Substitutions in a minibinder against a DUF1840 domain-containing protein

The target is a DUF1840 domain-containing protein from Thiotrichales, possibly a single domain of it.

Target sequence: MLVKFTSKSAASVSMFEKDAVRLMKLMGHSGTIPSAVRDKDVAEKLATLESALQGDLTDLVDDSAQSEDDEPPIPIDRRAYPLIELLRTAAATKENVSWDYASGAF

Starting binder sequence: SRELLNSFKELIKLFIKYAKKAGSEYADDLEEYLKNVDKLPLFEAIEDFIQASKMVFMELEGRLPKSEVDELRNDFESFVAQFERVKRANQ

Predicted starting complex, target first:
């Protein structure tokens, strides 16, 4: 399934659900579809996402031990760039960001 | 148009072929998308797929020989050119 992110001013961003859920979790969201980030929270969510993509997340040592080597590290910063641009625009214009499945038939 | 929908389905099938060859997790997503594509507004579905395919290409470039990714890219670009011509004719 494809997920479409929208804001008032930015061009929409569509990606496969697996990518969308990963990026939502990296920005500190539950990964629920459909959902939204309030205009006042967009800048904080953007900062969280950018920090996660730099590998700059601060985790407690005992909590960080749950990482699995079986799952290949994905270079998410390149996949995240369209969403980062949308979030930057929405933060600058103080707009909500929302997302839903990109299926008009469902 | 029916021709465009058929071309789109053939392109998605080609993405599935290469995703499977690469061991990509996108293969399952692509198969589910193909199964449902007839229910979607065609032009919007194509535009959404074109954007989503960028992430698929980034993964395939890391897993397949360049010659195979280039084959998929050539067919993709031919389809995009067809889509743009059809879109322009409907304006």
């Amino acid at each position: 399934m494809l997920v479409k992110f929208t804001s008032k001013s930015a061009a929409s961003v569509s990606m496969f659900e697996k990518d969308a859920v990963r990026l939502m979790k990296l920005m500190g969201h539950s990964g629920t579809i459909p959902s939204a980030v309030r205009d006042k929270d967009v800048a904080e969510k953007l900062a969280t996402l950018e920090s996660a993509l730099q590998g700059d997340l601060t985790d407690l040592v005992d909590d960080s031990a749950q990482s699995e080597d079986d799952e290949p590290p994905i270079p998410i910063d390149r996949r995240a760039y369209p969403l980062i641009e949308l979030l930057r625009t929405a933060a600058a214009t103080k707009e909500n960001v929302s997302w839903d499945y990109a299926s008009g038939a469902f | 148009s029916r021709e465009l929908l058929n071309s789109f389905k053939e392109l998605i099938k080609l993405f599935i072929k290469y995703a499977k060859k690469a061991g990509s997790e996108y293969a399952d997503d692509l198969e589910e998308y193909l199964k449902n594509v007839d229910k979607l507004p065609l032009f919007e579905a194509i535009e959404d797929f074109i954007q989503a395919s960028k992430m698929v290409f980034m993964e395939l470039e890391g897993r397949l020989p360049k010659s195979e990714v280039d084959e998929l890219r050539n067919d993709f670009e031919s389809f995009v050119a067809q889509f743009e011509r059809v879109k322009r004719a409907n304006q």

Every structure and binding outcome here comes from computation, and none has been measured.

Trial 1. Is the predicted binding of the template (the best design so far, here the starting binder) increased, decreased or unchanged by D29S? Result: Increased. In binder helix 2, D29 lies against target F16 and K18, whereas serine touches only F16. A small, neutral side chain may suit the neighbouring aromatic ring better than a carboxylate, which is costly to shield from water. D29S joins the template.

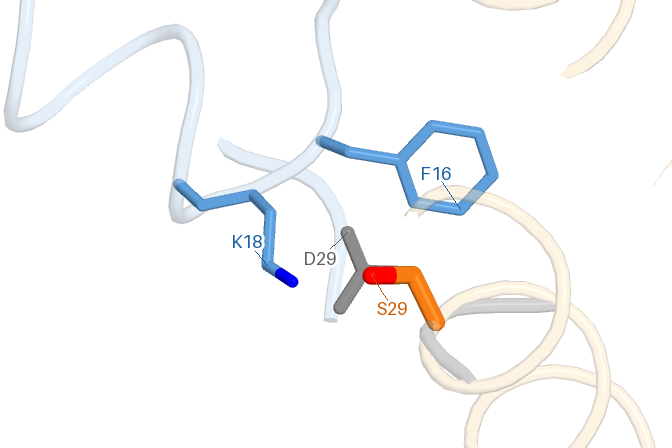
D29S near target F16 and K18, with the old binder laid onto the new pose, the old side chain gray, the new one orange and target residues blue. These views use one predicted model apiece and draw its polar contacts as dashes; a bond that most other predictions lack is treated as absent in the text.

Trial 2. Suppose you are deciding whether to order the P41K variant. Is it predicted to bind better or worse than the template? Result: Better. Binder P41, in the loop before helix 3, only grazes target S103, but K41 forms a backbone-to-backbone hydrogen bond with it. Proline has no amide hydrogen and restricts the chain, so the gain probably owes more to the freed backbone than to lysine's charge. P41K is carried forward.

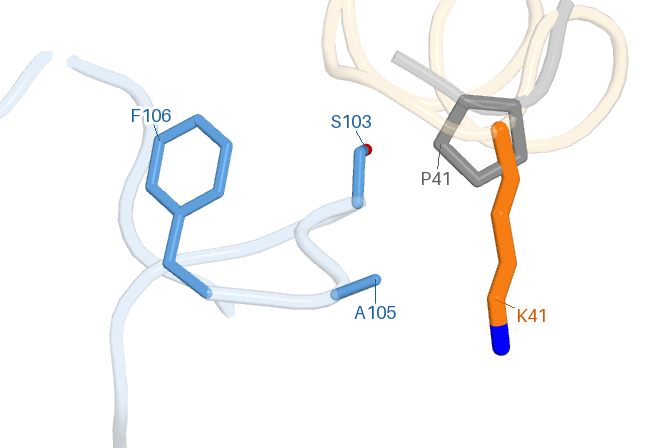
P41K with target S103, A105 and F106.

Trial 3. Does A52V make the binder weaker in the prediction? Result: No, binding is about the same. A52, in binder helix 3, sits against target L2, M15 and F16. Valine keeps these contacts and adds S14, while binder M55 trades target M15 for P82. The site seems to accept a slightly larger nonpolar group without rewarding it. The template keeps alanine.

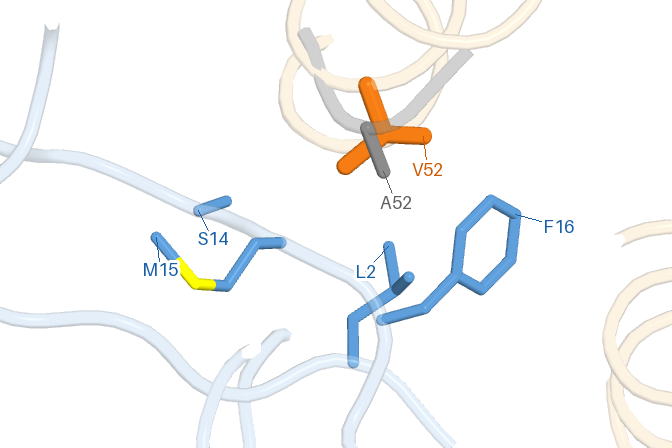
A52V with target L2, S14, M15 and F16.

Trial 4. How would you classify the effect of E44D on predicted binding: increased, decreased or unchanged? Result: Essentially unchanged. E44, in binder helix 3, skims target S103, and the shorter aspartate rests against it more fully. Elsewhere, binder Y26 loses contact with target K18. With the charge preserved, side-chain length appears to matter little here. E44 stays.

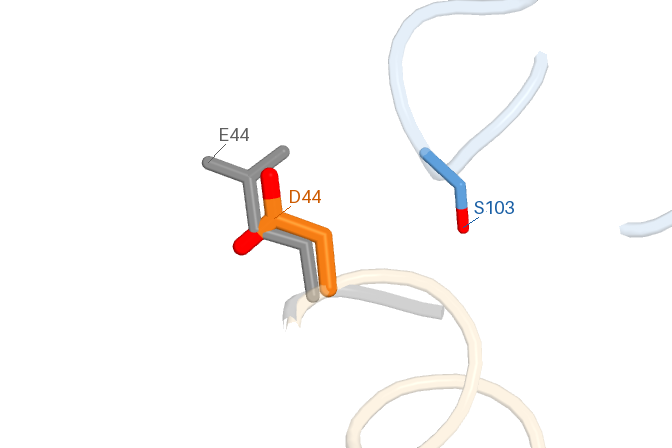
E44D beside target S103.

Trial 5. Would a K39P variant be expected to bind better or worse than the template? Result: Worse. K39, in the binder's loop, leans on target F106, while proline makes no lasting target contact. Binder N36 and D38 gain backbone hydrogen bonds to target F106 and G104, respectively, but binder L40 and D48 lose their interactions with target S103. Proline's rigidity may push the loop into a less useful arrangement. The substitution is dropped.

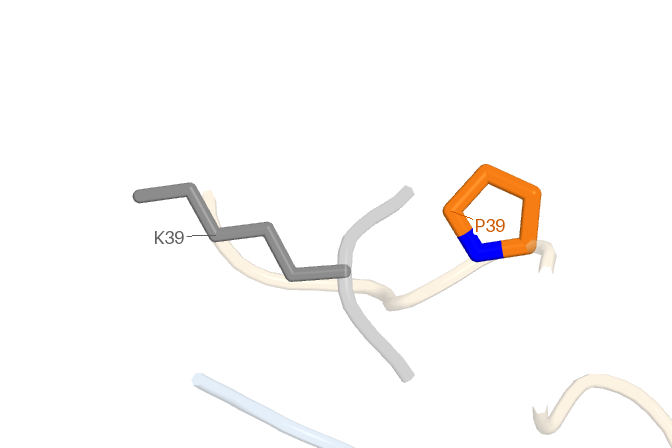
K39P, with the old binder laid onto the new pose and no target residue near enough to draw.

Trial 6. Does A52Q weaken predicted binding? Result: Yes, it is weaker. Glutamine retains alanine's contacts with target L2, M15 and F16 and adds a hydrogen bond to the F16 backbone. However, binder Y26, M55 and V56 lose contact with target K18, M15 and F16, respectively. Since valine is tolerated, the likely problem is a longer, polar side chain crowding a nonpolar site. A52 remains.

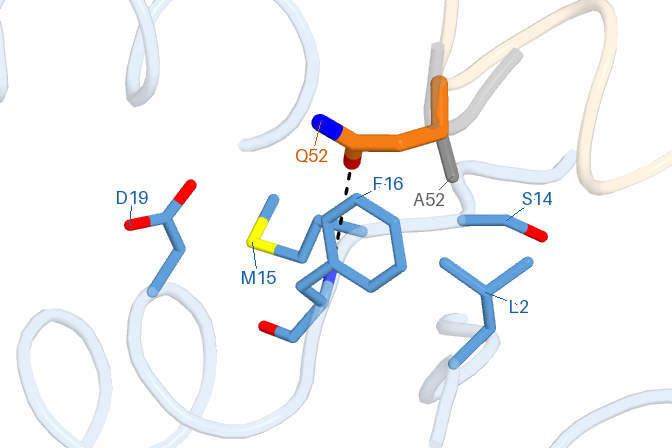
A52Q with target L2, S14, M15, F16 and D19.

Trial 7. With Y33I, is predicted binding increased, decreased or unchanged? Result: Decreased. Tyrosine and isoleucine both contact target L2 from binder helix 2. The losses appear farther away, including binder E59's salt bridge to target R79 and binder Q51's hydrogen bond to the target S12 backbone. The broad aromatic ring may help seat the binder in a way that isoleucine cannot. The template keeps Y33.

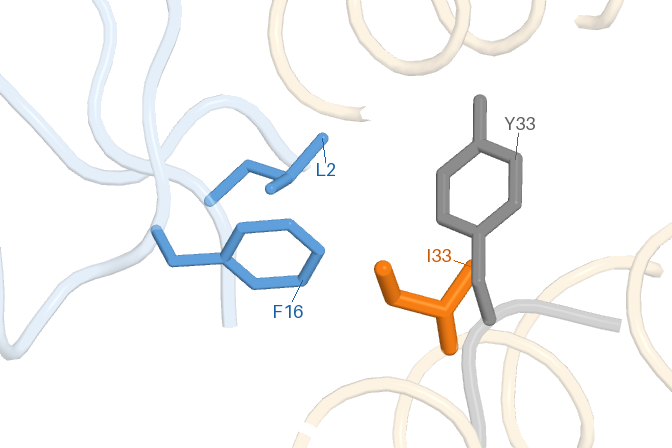
Y33I with target L2 and F16.

Trial 8. You are considering an order for the L40F variant. Should you expect better or worse binding than the template's? Result: Neither; the prediction is about the same. L40, in the binder's loop, rests on target S103. Phenylalanine preserves that contact and also reaches target M1. There seems to be room for a larger hydrophobic group, but no clear benefit. L40F is not adopted.

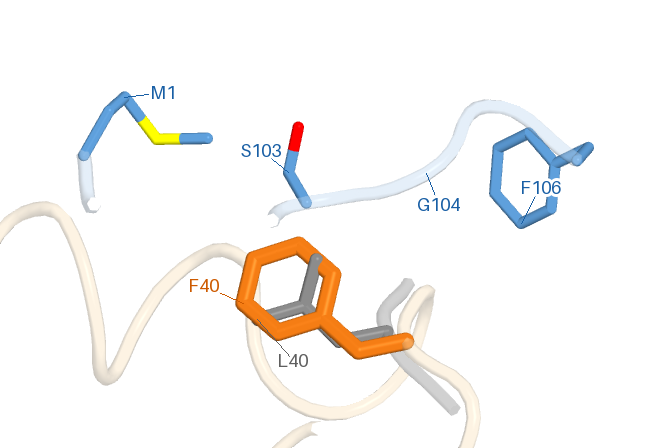
L40F with target M1, S103, G104 and F106.

Trial 9. Is the binder predicted to be weaker with F49Q? Result: Yes, weaker. In binder helix 3, both the old and new side chains only brush target L2 and F16, so the contacts do not explain the decline. One possibility is that phenylalanine supports the binder's own helix packing better than polar glutamine does. F49 is retained.

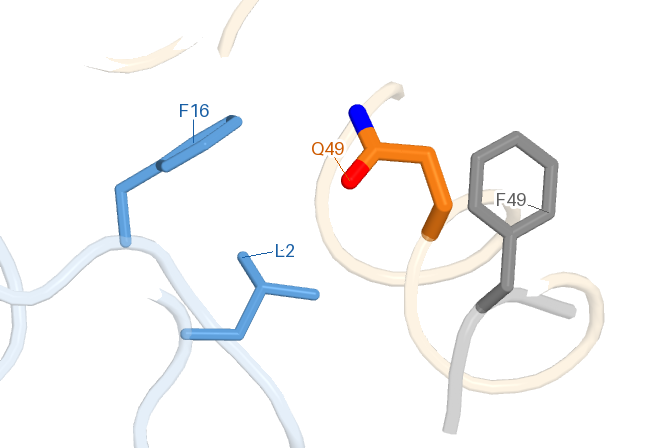
F49Q with target L2 and F16.

Trial 10. Classify the predicted effect of M55D on binding as increased, decreased or unchanged. Result: Increased. M55, in binder helix 3, lies against target M15, D19 and R79. Aspartate keeps the R79 contact, gives up M15 and brings its negative charge close to that of D19. Elsewhere, binder E44 settles against target S103 and binder D48 against target K4, while binder Q51 loses its hydrogen bond to target S12. Attraction to the positive R79 may outweigh repulsion from D19, though the contacts leave this uncertain. M55D joins the template.

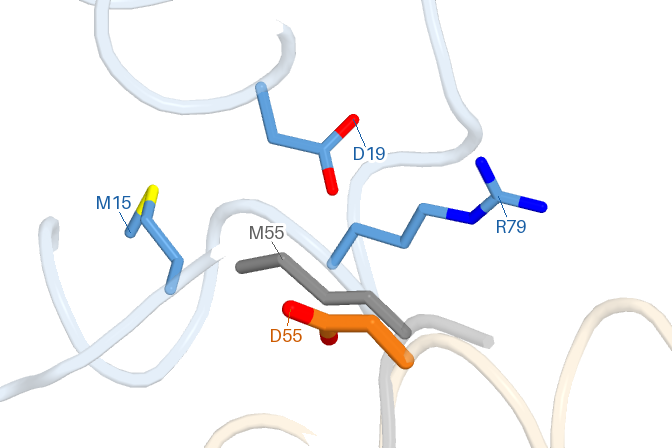
M55D with target M15, D19 and R79.

Trial 11. Would the Y33N variant be predicted to bind better or worse than the template? Result: Far worse. Where tyrosine rests on target L2, asparagine makes only glancing contact with target M1, L2 and F16. Binder K41 also loses its backbone hydrogen bond to target S103, and binder A52 no longer touches target M15. Together with Y33I, this suggests that the position needs a large, ideally aromatic surface, which a small amide cannot supply. Y33 stays.

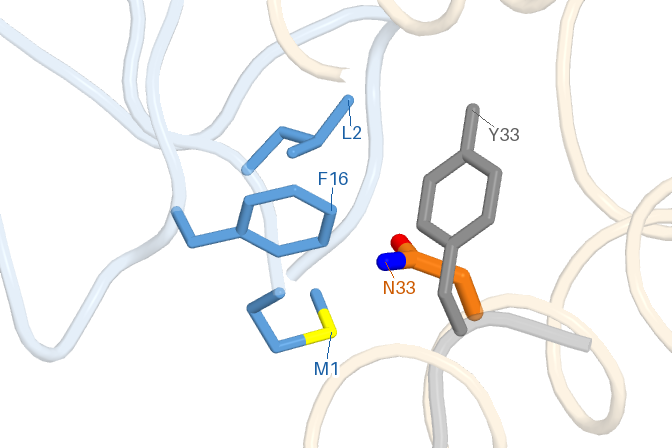
Y33N with target M1, L2 and F16.

Trial 12. Does E32F lower the binder's predicted affinity? Result: No, it is about the same. E32, in binder helix 2, scarcely reaches target M1, whereas phenylalanine lies against it. Binder Y33 also gains contact with target M1, and binder K41 with target S103. A chain's first residue is often mobile, which may be why covering M1 adds little. The template keeps E32.

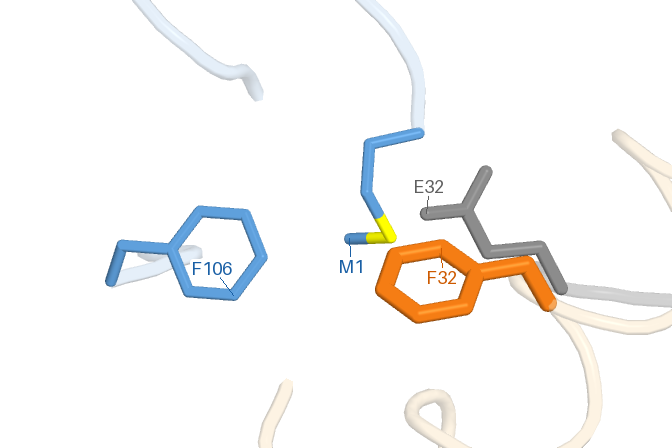
E32F with target M1 and F106.

Trial 13. Does D75P leave predicted binding increased, decreased or unchanged? Result: Essentially unchanged. Position 75 is in binder helix 4, and neither residue makes a persistent contact with the target. Proline tends to disrupt helices, so this neutral outcome should not be read as evidence that the fold is equally stable. D75 is kept.

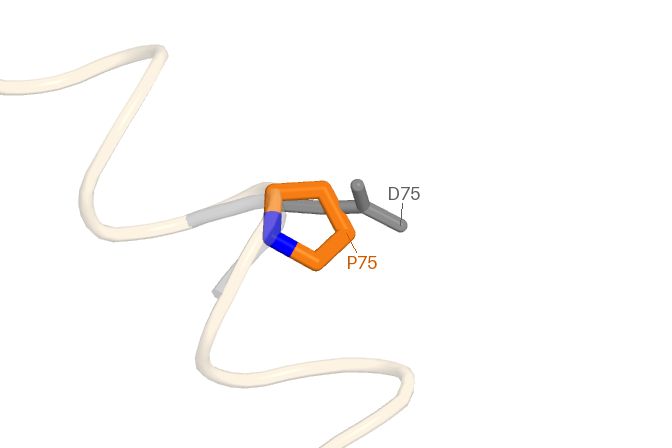
D75P, with no target residue near enough to draw.

Trial 14. If you ordered the Y26E variant, would you expect it to bind better or worse than the template? Result: Far worse, by the prediction. Y26, in binder helix 2, contacts target F16 and D19 and forms hydrogen bonds to D19 and R79. Glutamate makes a salt bridge with R79, but loses the ring's packing and puts a like charge near D19. Binder A52 also loses contact with target M15. These changes may contribute, though they do not by themselves establish the cause. Y26 remains.

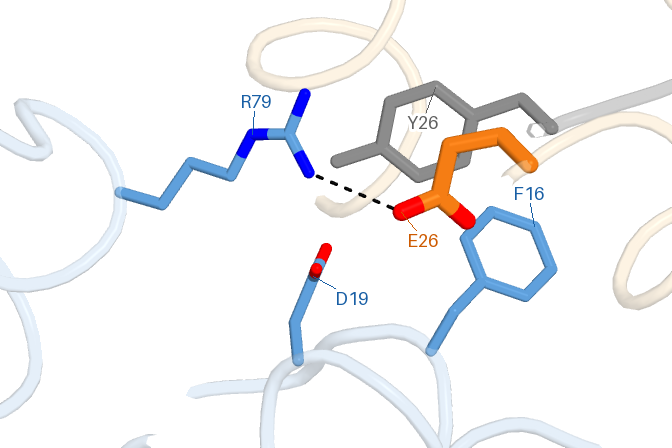
Y26E with target F16, D19 and R79.

Trial 15. Does K39N make for a weaker binder in the model? Result: No, binding is about the same. In the current template, binder K39 only just reaches target G104 and F106, and asparagine sits against F106. Lysine's charge and length appear dispensable, which supports the inference that K39P's drawback lies in the backbone. The template keeps K39.

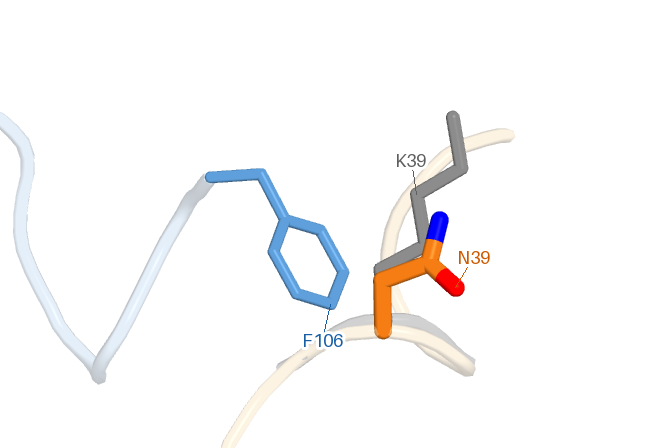
K39N beside target F106.

Trial 16. Is the predicted effect of Y26D an increase in binding, a decrease or no change? Result: Essentially no change. Like glutamate, aspartate replaces tyrosine's packing and hydrogen bonds with a salt bridge to target R79 and a like charge near target D19. Binder A52 loses contact with target M15 and F16, and binder V56 with F16, while binder Q51 gains contact with target S14. The contacts do not explain why the two acids fare so differently, but neither losing the ring nor adding negative charge is necessarily harmful. Y26 is retained.

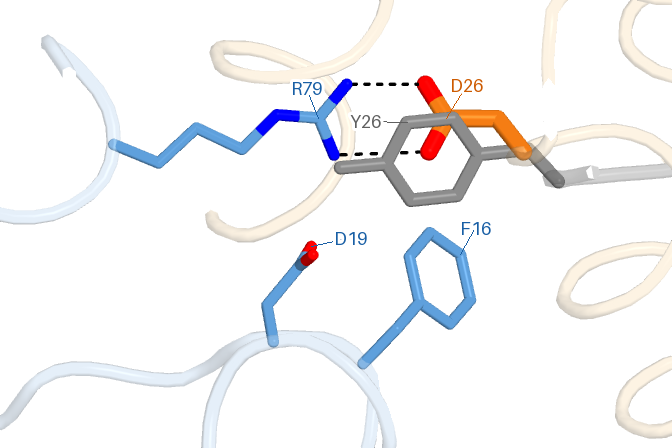
Y26D with target F16, D19 and R79.

Trial 17. Weighing an order for the L40Q variant, do you expect better or worse binding than the template's? Result: Worse; predicted binding drops. Binder L40 now rests on target S103 and A105, whereas glutamine holds no stable target contact. Binder K41's backbone hydrogen bond to S103 also disappears. Given that phenylalanine is tolerated, a hydrophobic side chain here probably helps hold the loop against the target. L40 stays.

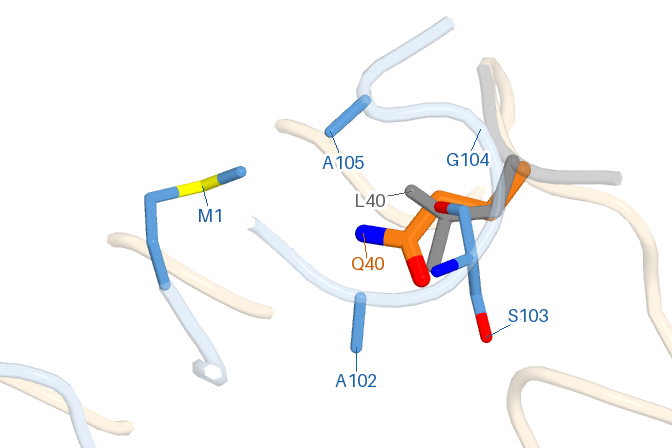
L40Q with target M1, A102, S103, G104 and A105.

The best design overall carries D29S, P41K and M55D, and it is predicted to bind far better than the starting binder, with a confidently modelled interface.

Final binder sequence: SRELLNSFKELIKLFIKYAKKAGSEYADSLEEYLKNVDKLKLFEAIEDFIQASKDVFMELEGRLPKSEVDELRNDFESFVAQFERVKRANQ

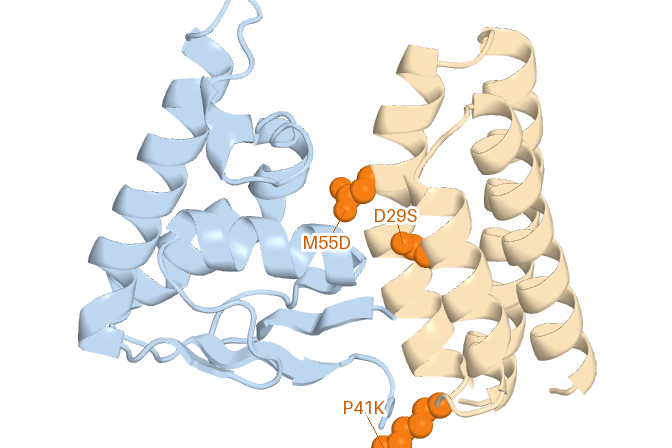
The whole final complex, with the target pale blue, the binder pale orange and side chains that differ from the start shown as orange spheres.

The predictions favor a binder that covers target L2, M15 and F16 with closely fitting, largely nonpolar side chains. That means a small nonpolar residue at binder position 52, tyrosine at 33 and phenylalanine at 49, with serine preferred to aspartate at 29. Binder L30 and V56 also contact target F16, though neither is varied.

At the target's C-terminal loop, the predictions favor leucine or phenylalanine at binder position 40 and a backbone at 41 that can hydrogen bond to target S103. Around target D19 and R79, they favor aspartate over methionine at binder position 55, and tyrosine or aspartate at 26. The modelled interface also includes salt bridges from binder D48 to target K4 and from binder E59 to target R79, along with binder Q51 against target V13 and S14 and binder M58 against target R78 and R79. None of these binder residues is tested by substitution.

The predictions argue against proline at binder positions 39 and 41, glutamine at 40, 49 and 52, isoleucine or especially asparagine at 33, and glutamate at 26. Extra hydrophobic contact with target M1 brings no clear predicted gain.